# A nanobody against a DUF4913 domain-containing protein

The target is a DUF4913 domain-containing protein from Actinomycetes.

Target sequence: MADEAREERVEENGEEAPEPVYGSVEEFVTQRFLPMYCRPEGGQFRWCAEWWRHPEAVSRFQAIWHAWEVLRWEPGTGMATWYRDYLDFQLPIILGDTGPFRECTSRRHQEPRPLPHVPAPEGWFDS

Starting nanobody, numbered sequentially along the chain: QVQLVESGGGLVQAGGSLRLSCAASGITDDIIYMAWYRQDPGKQRALVARISILLLAEYDDSVKGRFTISRDNAKNTVHLQMNSLKPEDTAVYYCNAYDLVERENYWGQGTQVTVSS

Here is the predicted structure of the unmutated complex.
Amino acid sequence: MADEAREERVEENGEEAPEPVYGSVEEFVTQRFLPMYCRPEGGQFRWCAEWWRHPEAVSRFQAIWHAWEVLRWEPGTGMATWYRDYLDFQLPIILGDTGPFRECTSRRHQEPRPLPHVPAPEGWFDS
Amino acid sequence: QVQLVESGGGLVQAGGSLRLSCAASGITDDIIYMAWYRQDPGKQRALVARISILLLAEYDDSVKGRFTISRDNAKNTVHLQMNSLKPEDTAVYYCNAYDLVERENYWGQGTQVTVSS
Repeated sequence: MADEAREERVEENGEEAPEPVYGSVEEFVTQRFLPMYCRPEGGQFRWCAEWWRHPEAVSRFQAIWHAWEVLRWEPGTGMATWYRDYLDFQLPIILGDTGPFRECTSRRHQEPRPLPHVPAPEGWFDS
Repeated sequence: QVQLVESGGGLVQAGGSLRLSCAASGITDDIIYMAWYRQDPGKQRALVARISILLLAEYDDSVKGRFTISRDNAKNTVHLQMNSLKPEDTAVYYCNAYDLVERENYWGQGTQVTVSS
């Protein structure tokens, strides 16, 4: 395998953004969150093995993952901030008995239903 | 997949101010960092300021206290307020956005900033 010695022209000043550890929210959830979060299921904690079929949960995990990729570089308090402001704030919502997985079990997915709406009458929001 | 449009450059006297603006469009859901770089003739682009999606900013030492980077996540815009400009700040300034999922850097066309003494 030829060495890329001729590519060492890249200067260190103006360093590019740090490389992410995970390539997707799926990788973050499956490789970091799930192995780390060993909790009893049931009762107050609702999980769905097909969590990716719940748009609310995916959106919330994506925010948690983005924050993780940024905060892991903050010395001292970055990870503490991540737990307090992102993970611990979101988990009661995600895993709670009123959250996106409320109708699921770890073995059975229930398809979420969007909130209903009726279109407003024409012109209702005109100034 | 992401397009960046810069504005706000120009000619200004030393001690003056300019505000650079950059708007990102396209698929912007994973733009975790936005930044301003400068390029001097014959050199690589150098980081001036970077701001994360959490609004945490970092600056090159030469501009600390004079430049302020800001970001509006809802509009996918980044700004660089450049105060107390010096002739040494003369360069082409590029907007940059980093997509976490694609692992790609996107660049604007560059905008010239010229500071006359």

All structures and binding outcomes here are computer predictions, not measurements.

## CDR1 and CDR2 along the target helix

The first mutant combines I32T, I53T and L54I. Binder I32 rests on H66 and V70 of a target helix, I53 grazes the same residues, and L54 nestles against target A67, V70, L71 and Y86. Predicted binding is much weaker than for the starting design, which remains the current lead. No reliable pose emerges. Polar threonines and a differently branched side chain at 54 may fit this largely nonpolar surface poorly.

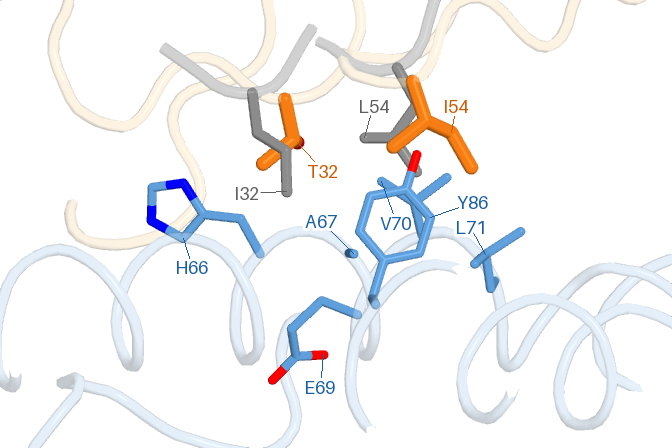
L54I and I32T near target H66, V70, L71 and Y86, with old side chains gray, new ones orange and target residues blue. Here and below, any dashes link polar atoms that lie close in one sampled model; the text counts only contacts that most of the models share.

The next substitutions are I32V, E58K and L100F. Binder I32 touches target H66 and V70, E58 has no consistent partner, and L100 lies against target P20, W65 and E69. Predicted affinity is higher, and this mutant becomes the current lead with all three substitutions.

The pose shifts: V32 keeps target H66, K58 brushes target E74, and F100 covers target P20 and E69. Binder Y37 trades its hydrogen bond to the target E15 backbone for contact with E16, binder R50 settles against target E16 and A17, and binder Y98 leaves target A17. An aromatic ring against proline and a positive charge near glutamate are both plausible gains, but their effects cannot be separated.

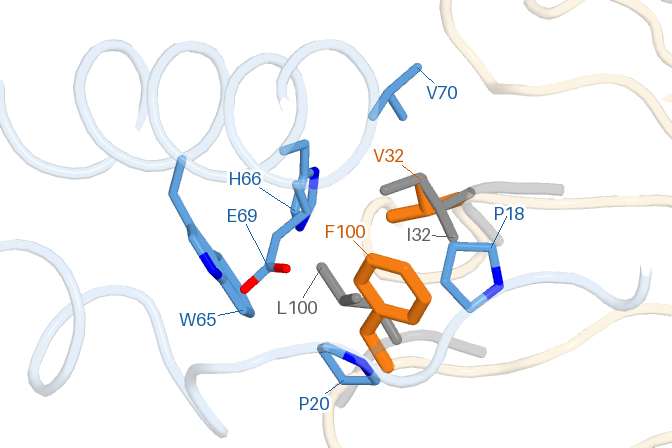
L100F and I32V with target P20, W65, H66, E69 and V70.

V32I, R50Y and S52R follow. Binder V32 contacts target H66 and S52 meets target V70, while R50 hydrogen-bonds to the target E15 backbone and lies along E16 and A17. The calculation strongly disfavors this mutant and cannot place it with confidence. Tyrosine removes a positive charge beside an acidic loop, and arginine at 52 may crowd the helix.

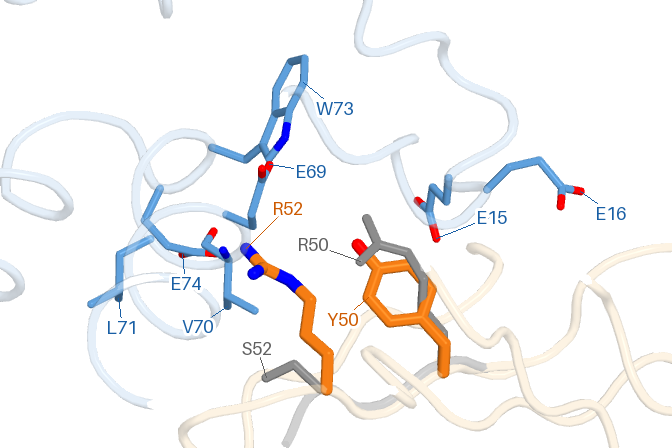
R50Y and S52R, overlaid on the earlier pose, near target E15, E16, V70 and E74.

## CDR3 and its neighbors on the acidic loop

Another mutant carries S52L, Y98I and F100R. In the current lead, S52 sits on target V70, Y98 leans on and hydrogen-bonds to target E19, and F100 meets target P20 and E69. Predicted affinity is far lower, with no dependable pose. Losing both aromatic rings may cost more packing than an added positive charge can repay, even among glutamates.

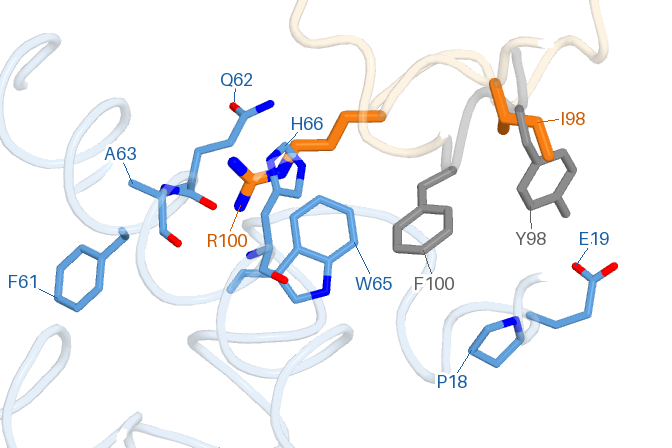
F100R and Y98I, superimposed on the earlier pose, with target P18, E19 and W65.

Y33N, Y59K and Y98H come together. Binder Y33 touches target A17, P18 and V70, Y59 makes no lasting contact, and Y98 engages target E19. Predicted binding is much weaker, and the mutant's placement is uncertain. Asparagine and histidine can still form hydrogen bonds, but probably lack the reach and surface that tyrosine offers the loop.

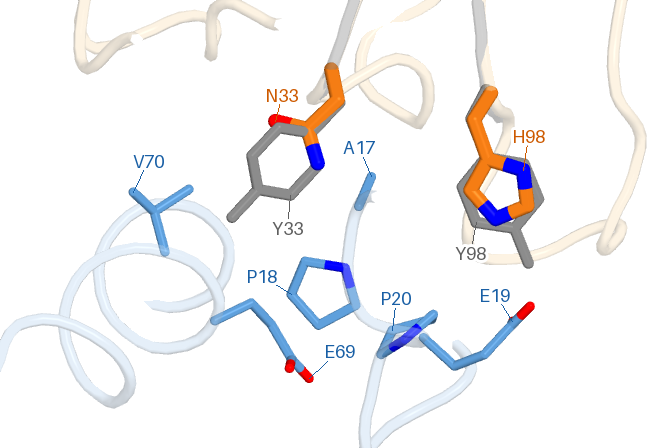
Y33N and Y98H, laid onto the earlier pose, beside target A17 through P20.

The next mutant has S52N, V101I and R103K. Binder S52 contacts target V70, V101 rests on target W65, and R103 forms a salt bridge with target E19 while lying against P20. It is heavily disfavored by the calculation, and no convincing complex forms. Lysine preserves the charge, so the cause may be the loss of arginine's shape or the extra bulk at 52 or 101.

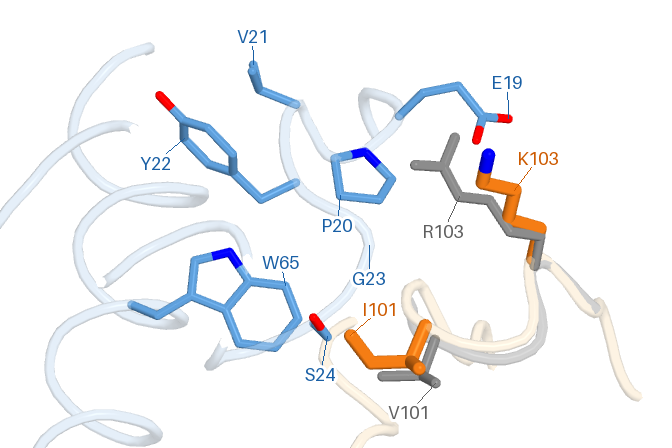
R103K and V101I, overlaid on the earlier pose, with target E19, P20 and W65.

Y33F, S52Q and F100L alter the binder tyrosine on target A17, P18 and V70, the serine on V70, and the phenylalanine on P20 and E69. Predicted affinity is much lower, and the new contacts cannot be assigned. Leucine at 100 supports a pose in the starting design, so suspicion falls more on the larger residue at 52 or the missing hydroxyl at 33.

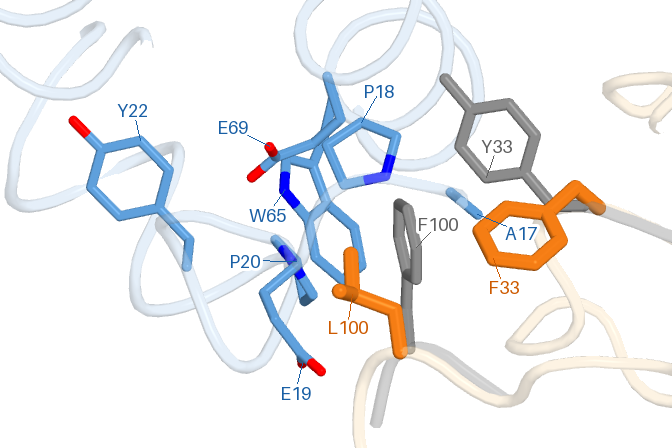
F100L and Y33F, placed on the earlier pose, near target A17, P18, P20 and E69.

## The hydrophobic patch and its rim

S52Q appears again, now with L54W and R103M. Binder S52 adjoins target V70, L54 occupies the patch formed by target A67, V70, L71 and Y86, and R103 meets target E19 and P20. The calculation strongly disfavors the combination and finds no trustworthy pose. Glutamine and tryptophan may be too large against the helix, and methionine gives up arginine's polar interactions.

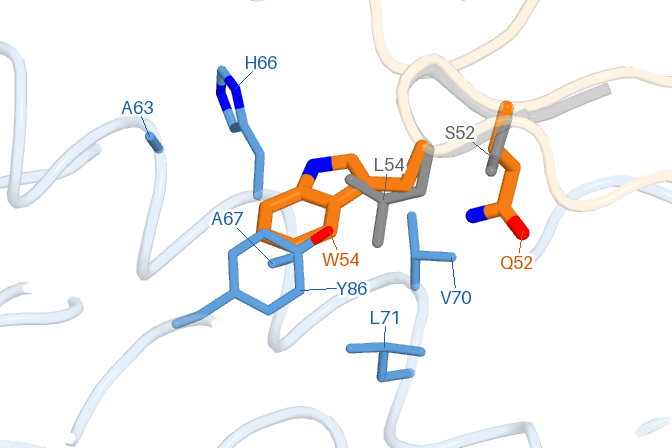
L54W and S52Q, superimposed on the earlier pose, with target A67, V70, L71 and Y86.

The next mutant combines I31L, L56I and N105H. Binder L56 rests on target E74, while I31 and N105 have no regular partner in the current lead. Predicted binding is stronger, and all three substitutions carry forward as the current lead.

I56 still touches target E74, L31 and H105 make no stable contact, and binder R103 loses its salt bridge with target E19. These contacts do not explain the gain, though they suggest that the salt bridge is dispensable.

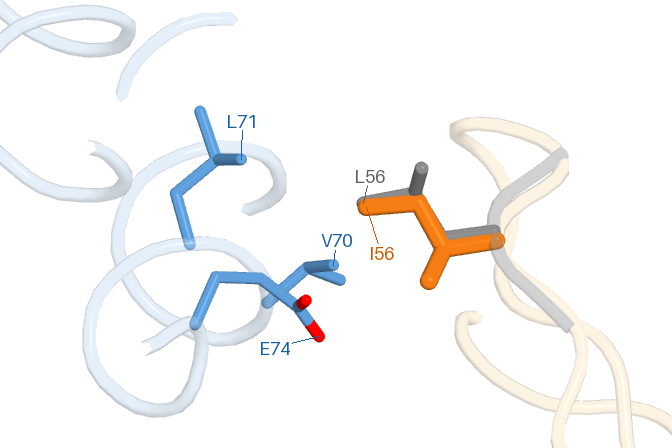
L56I beside target V70, L71 and E74.

V32D, L54V and Y98T are then made together. Binder V32 touches target H66, L54 covers the hydrophobic patch, and Y98 lies over target E19 and P20, hydrogen-bonding to E19. Predicted affinity is far lower, and no pose is well defined. The shorter side chains at 54 and 98 may fall short of their partners, while aspartate puts a charge where a nonpolar group sat.

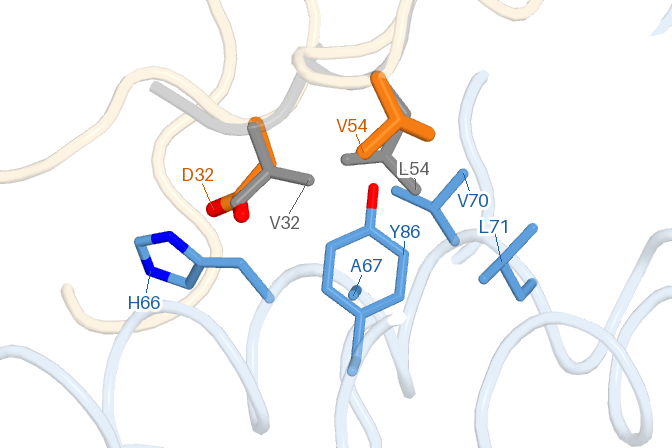
L54V and V32D, laid onto the earlier pose, near target H66, A67, V70, L71 and Y86.

## Polar contacts and the packing around them

One mutant brings together D30Q, R50L and R103Y. Binder D30 hydrogen-bonds to target Q62 and H66, while R50 and R103 lie along the loop and bond to the backbone of target E15 and P20, respectively. Predicted binding is much weaker, with no reliable placement. Removing both arginines probably sacrifices backbone hydrogen bonds and attraction to the acidic loop, though D30Q may contribute.

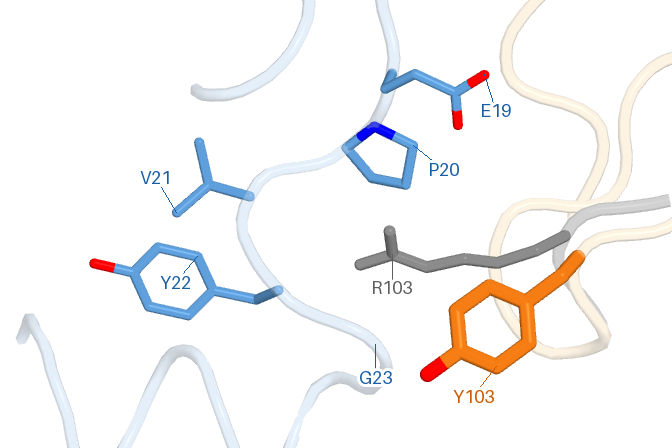
R103Y, overlaid on the earlier pose, beside target E19 through G23.

V32F, L55K and R103K come next. Binder V32 sits against target H66, L55 has no persistent contact, and R103 holds target P20. The calculation disfavors this mutant by a wide margin and leaves its pose uncertain. Phenylalanine may be too bulky at 32, and lysine may not reproduce the packing and hydrogen bonding of arginine's flat guanidinium group.

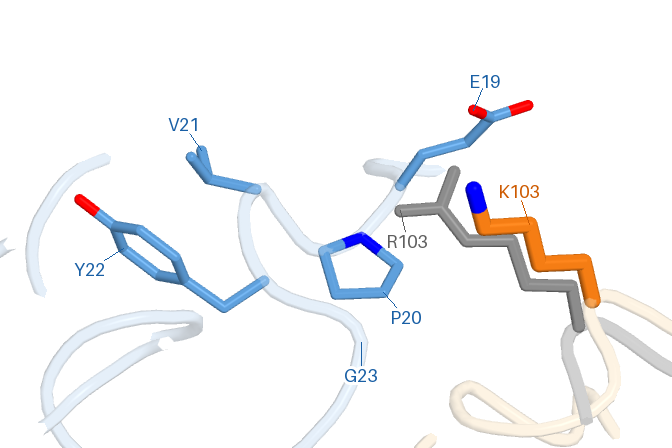
R103K with target E19, P20, V21, Y22 and G23.

Another mutant has R50N, I53M and F100Y. Binder R50 runs along target E15 to A17, I53 skims target H66 and V70, and F100 now touches target P20, W65 and E69. Predicted affinity is much lower.

This mutant does keep a defined pose. N50 retains the bond to the target E15 backbone but loses E16 and A17, and binder M53 and D30 press against target H66. Y100 gains a hydrogen bond to the target P18 backbone and keeps P20 and E69, but leaves W65. The lost packing and positive charge may outweigh the new contacts.

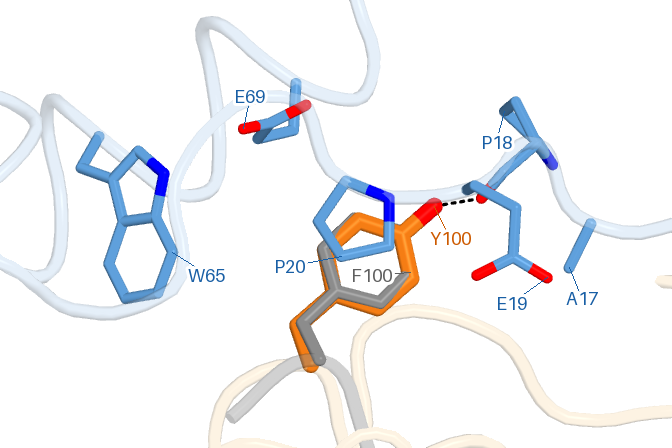
F100Y among target P18, P20, W65 and E69.

D29Q, I53L and L54G follow. Binder D29 lightly touches target Q62 and H66, I53 grazes target H66 and V70, and L54 sits on the hydrophobic patch. Predicted binding is far weaker, and no credible pose results. Glycine is the likeliest cause, since it removes leucine's packing and makes CDR2 more flexible, but the substitution is not tested alone.

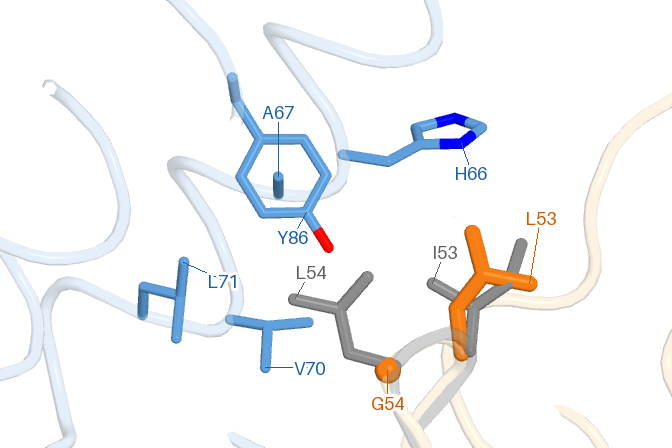
L54G and I53L, placed on the earlier pose, with target H66, A67, V70, L71 and Y86.

Y33L, R50K and Y98G all face the loop. Binder Y33 lies on target A17 and P18, R50 on target E15 to A17, and Y98 on target E19 and P20. The mutant is strongly disfavored by the calculation, and its contacts are unresolved. Without the two rings, the loop probably has much less surface to rest on.

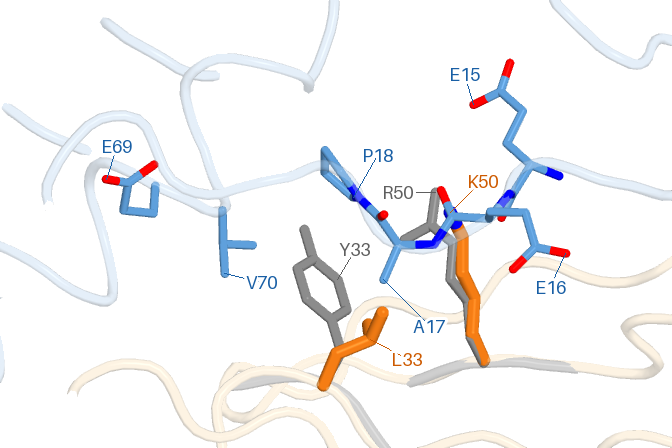
R50K and Y33L, superimposed on the earlier pose, near target E15 through P18.

R50K is also paired with S52D and F100G. Binder R50 contacts target E15 to A17, S52 meets target V70, and F100 spans target P20, W65 and E69. Predicted affinity is far lower, without a secure pose. Glycine removes a side chain linking loop and helix, aspartate may suit neither V70 nor the acidic surroundings, and lysine may be a poor stand-in for arginine.

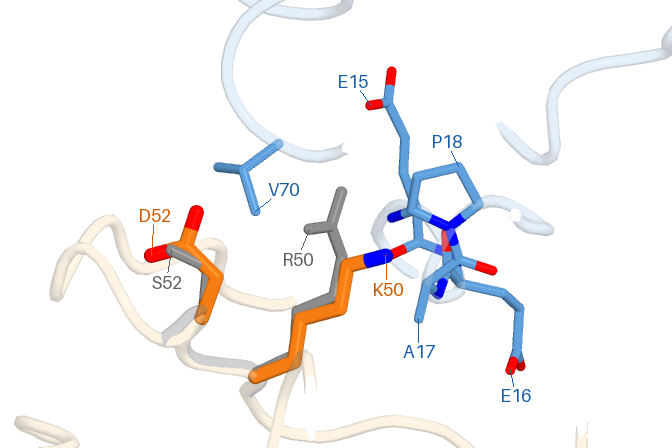
R50K and S52D, laid onto the earlier pose, with target E15, E16, A17 and V70.

## The interface as a whole

The best design carries I31L, I32V, L56I, E58K, L100F and N105H. Its predicted binding is much stronger than that of the starting design, and its interface is modelled with moderate confidence.

Final sequence: QVQLVESGGGLVQAGGSLRLSCAASGITDDLVYMAWYRQDPGKQRALVARISILLIAKYDDSVKGRFTISRDNAKNTVHLQMNSLKPEDTAVYYCNAYDFVEREHYWGQGTQVTVSS

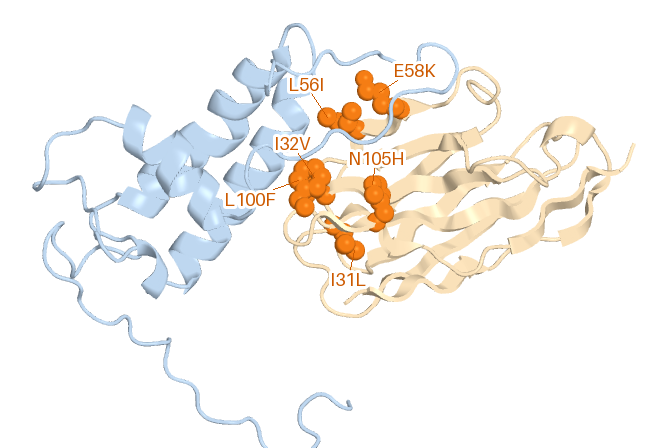
The whole final complex, with the target pale blue, the binder pale orange and side chains that differ from the start as orange spheres.

The predictions favor a binder that holds both the target's acidic loop and its helix. On the loop, they favor arginines at binder positions 50 and 103 for backbone hydrogen bonds, and tyrosines at 33 and 98 to cover target A17 to P20. Binder F100 bridges loop and helix, with V101 beside it on target W65.

Along the helix, the favored binder has D30 bonding to target Q62 and H66, a compact nonpolar residue at 32, a small serine at 52, and leucine at 54 on the hydrophobic patch. At the rim, binder I56 rests on target E74, with which binder K58 forms a salt bridge in the final model.

The predictions disfavor mutants that enlarge position 52, reshape 54, or replace those arginines or tyrosines, even with close relatives such as lysine or phenylalanine. Because every mutant changes several residues at once, each of these preferences is an inference from combinations.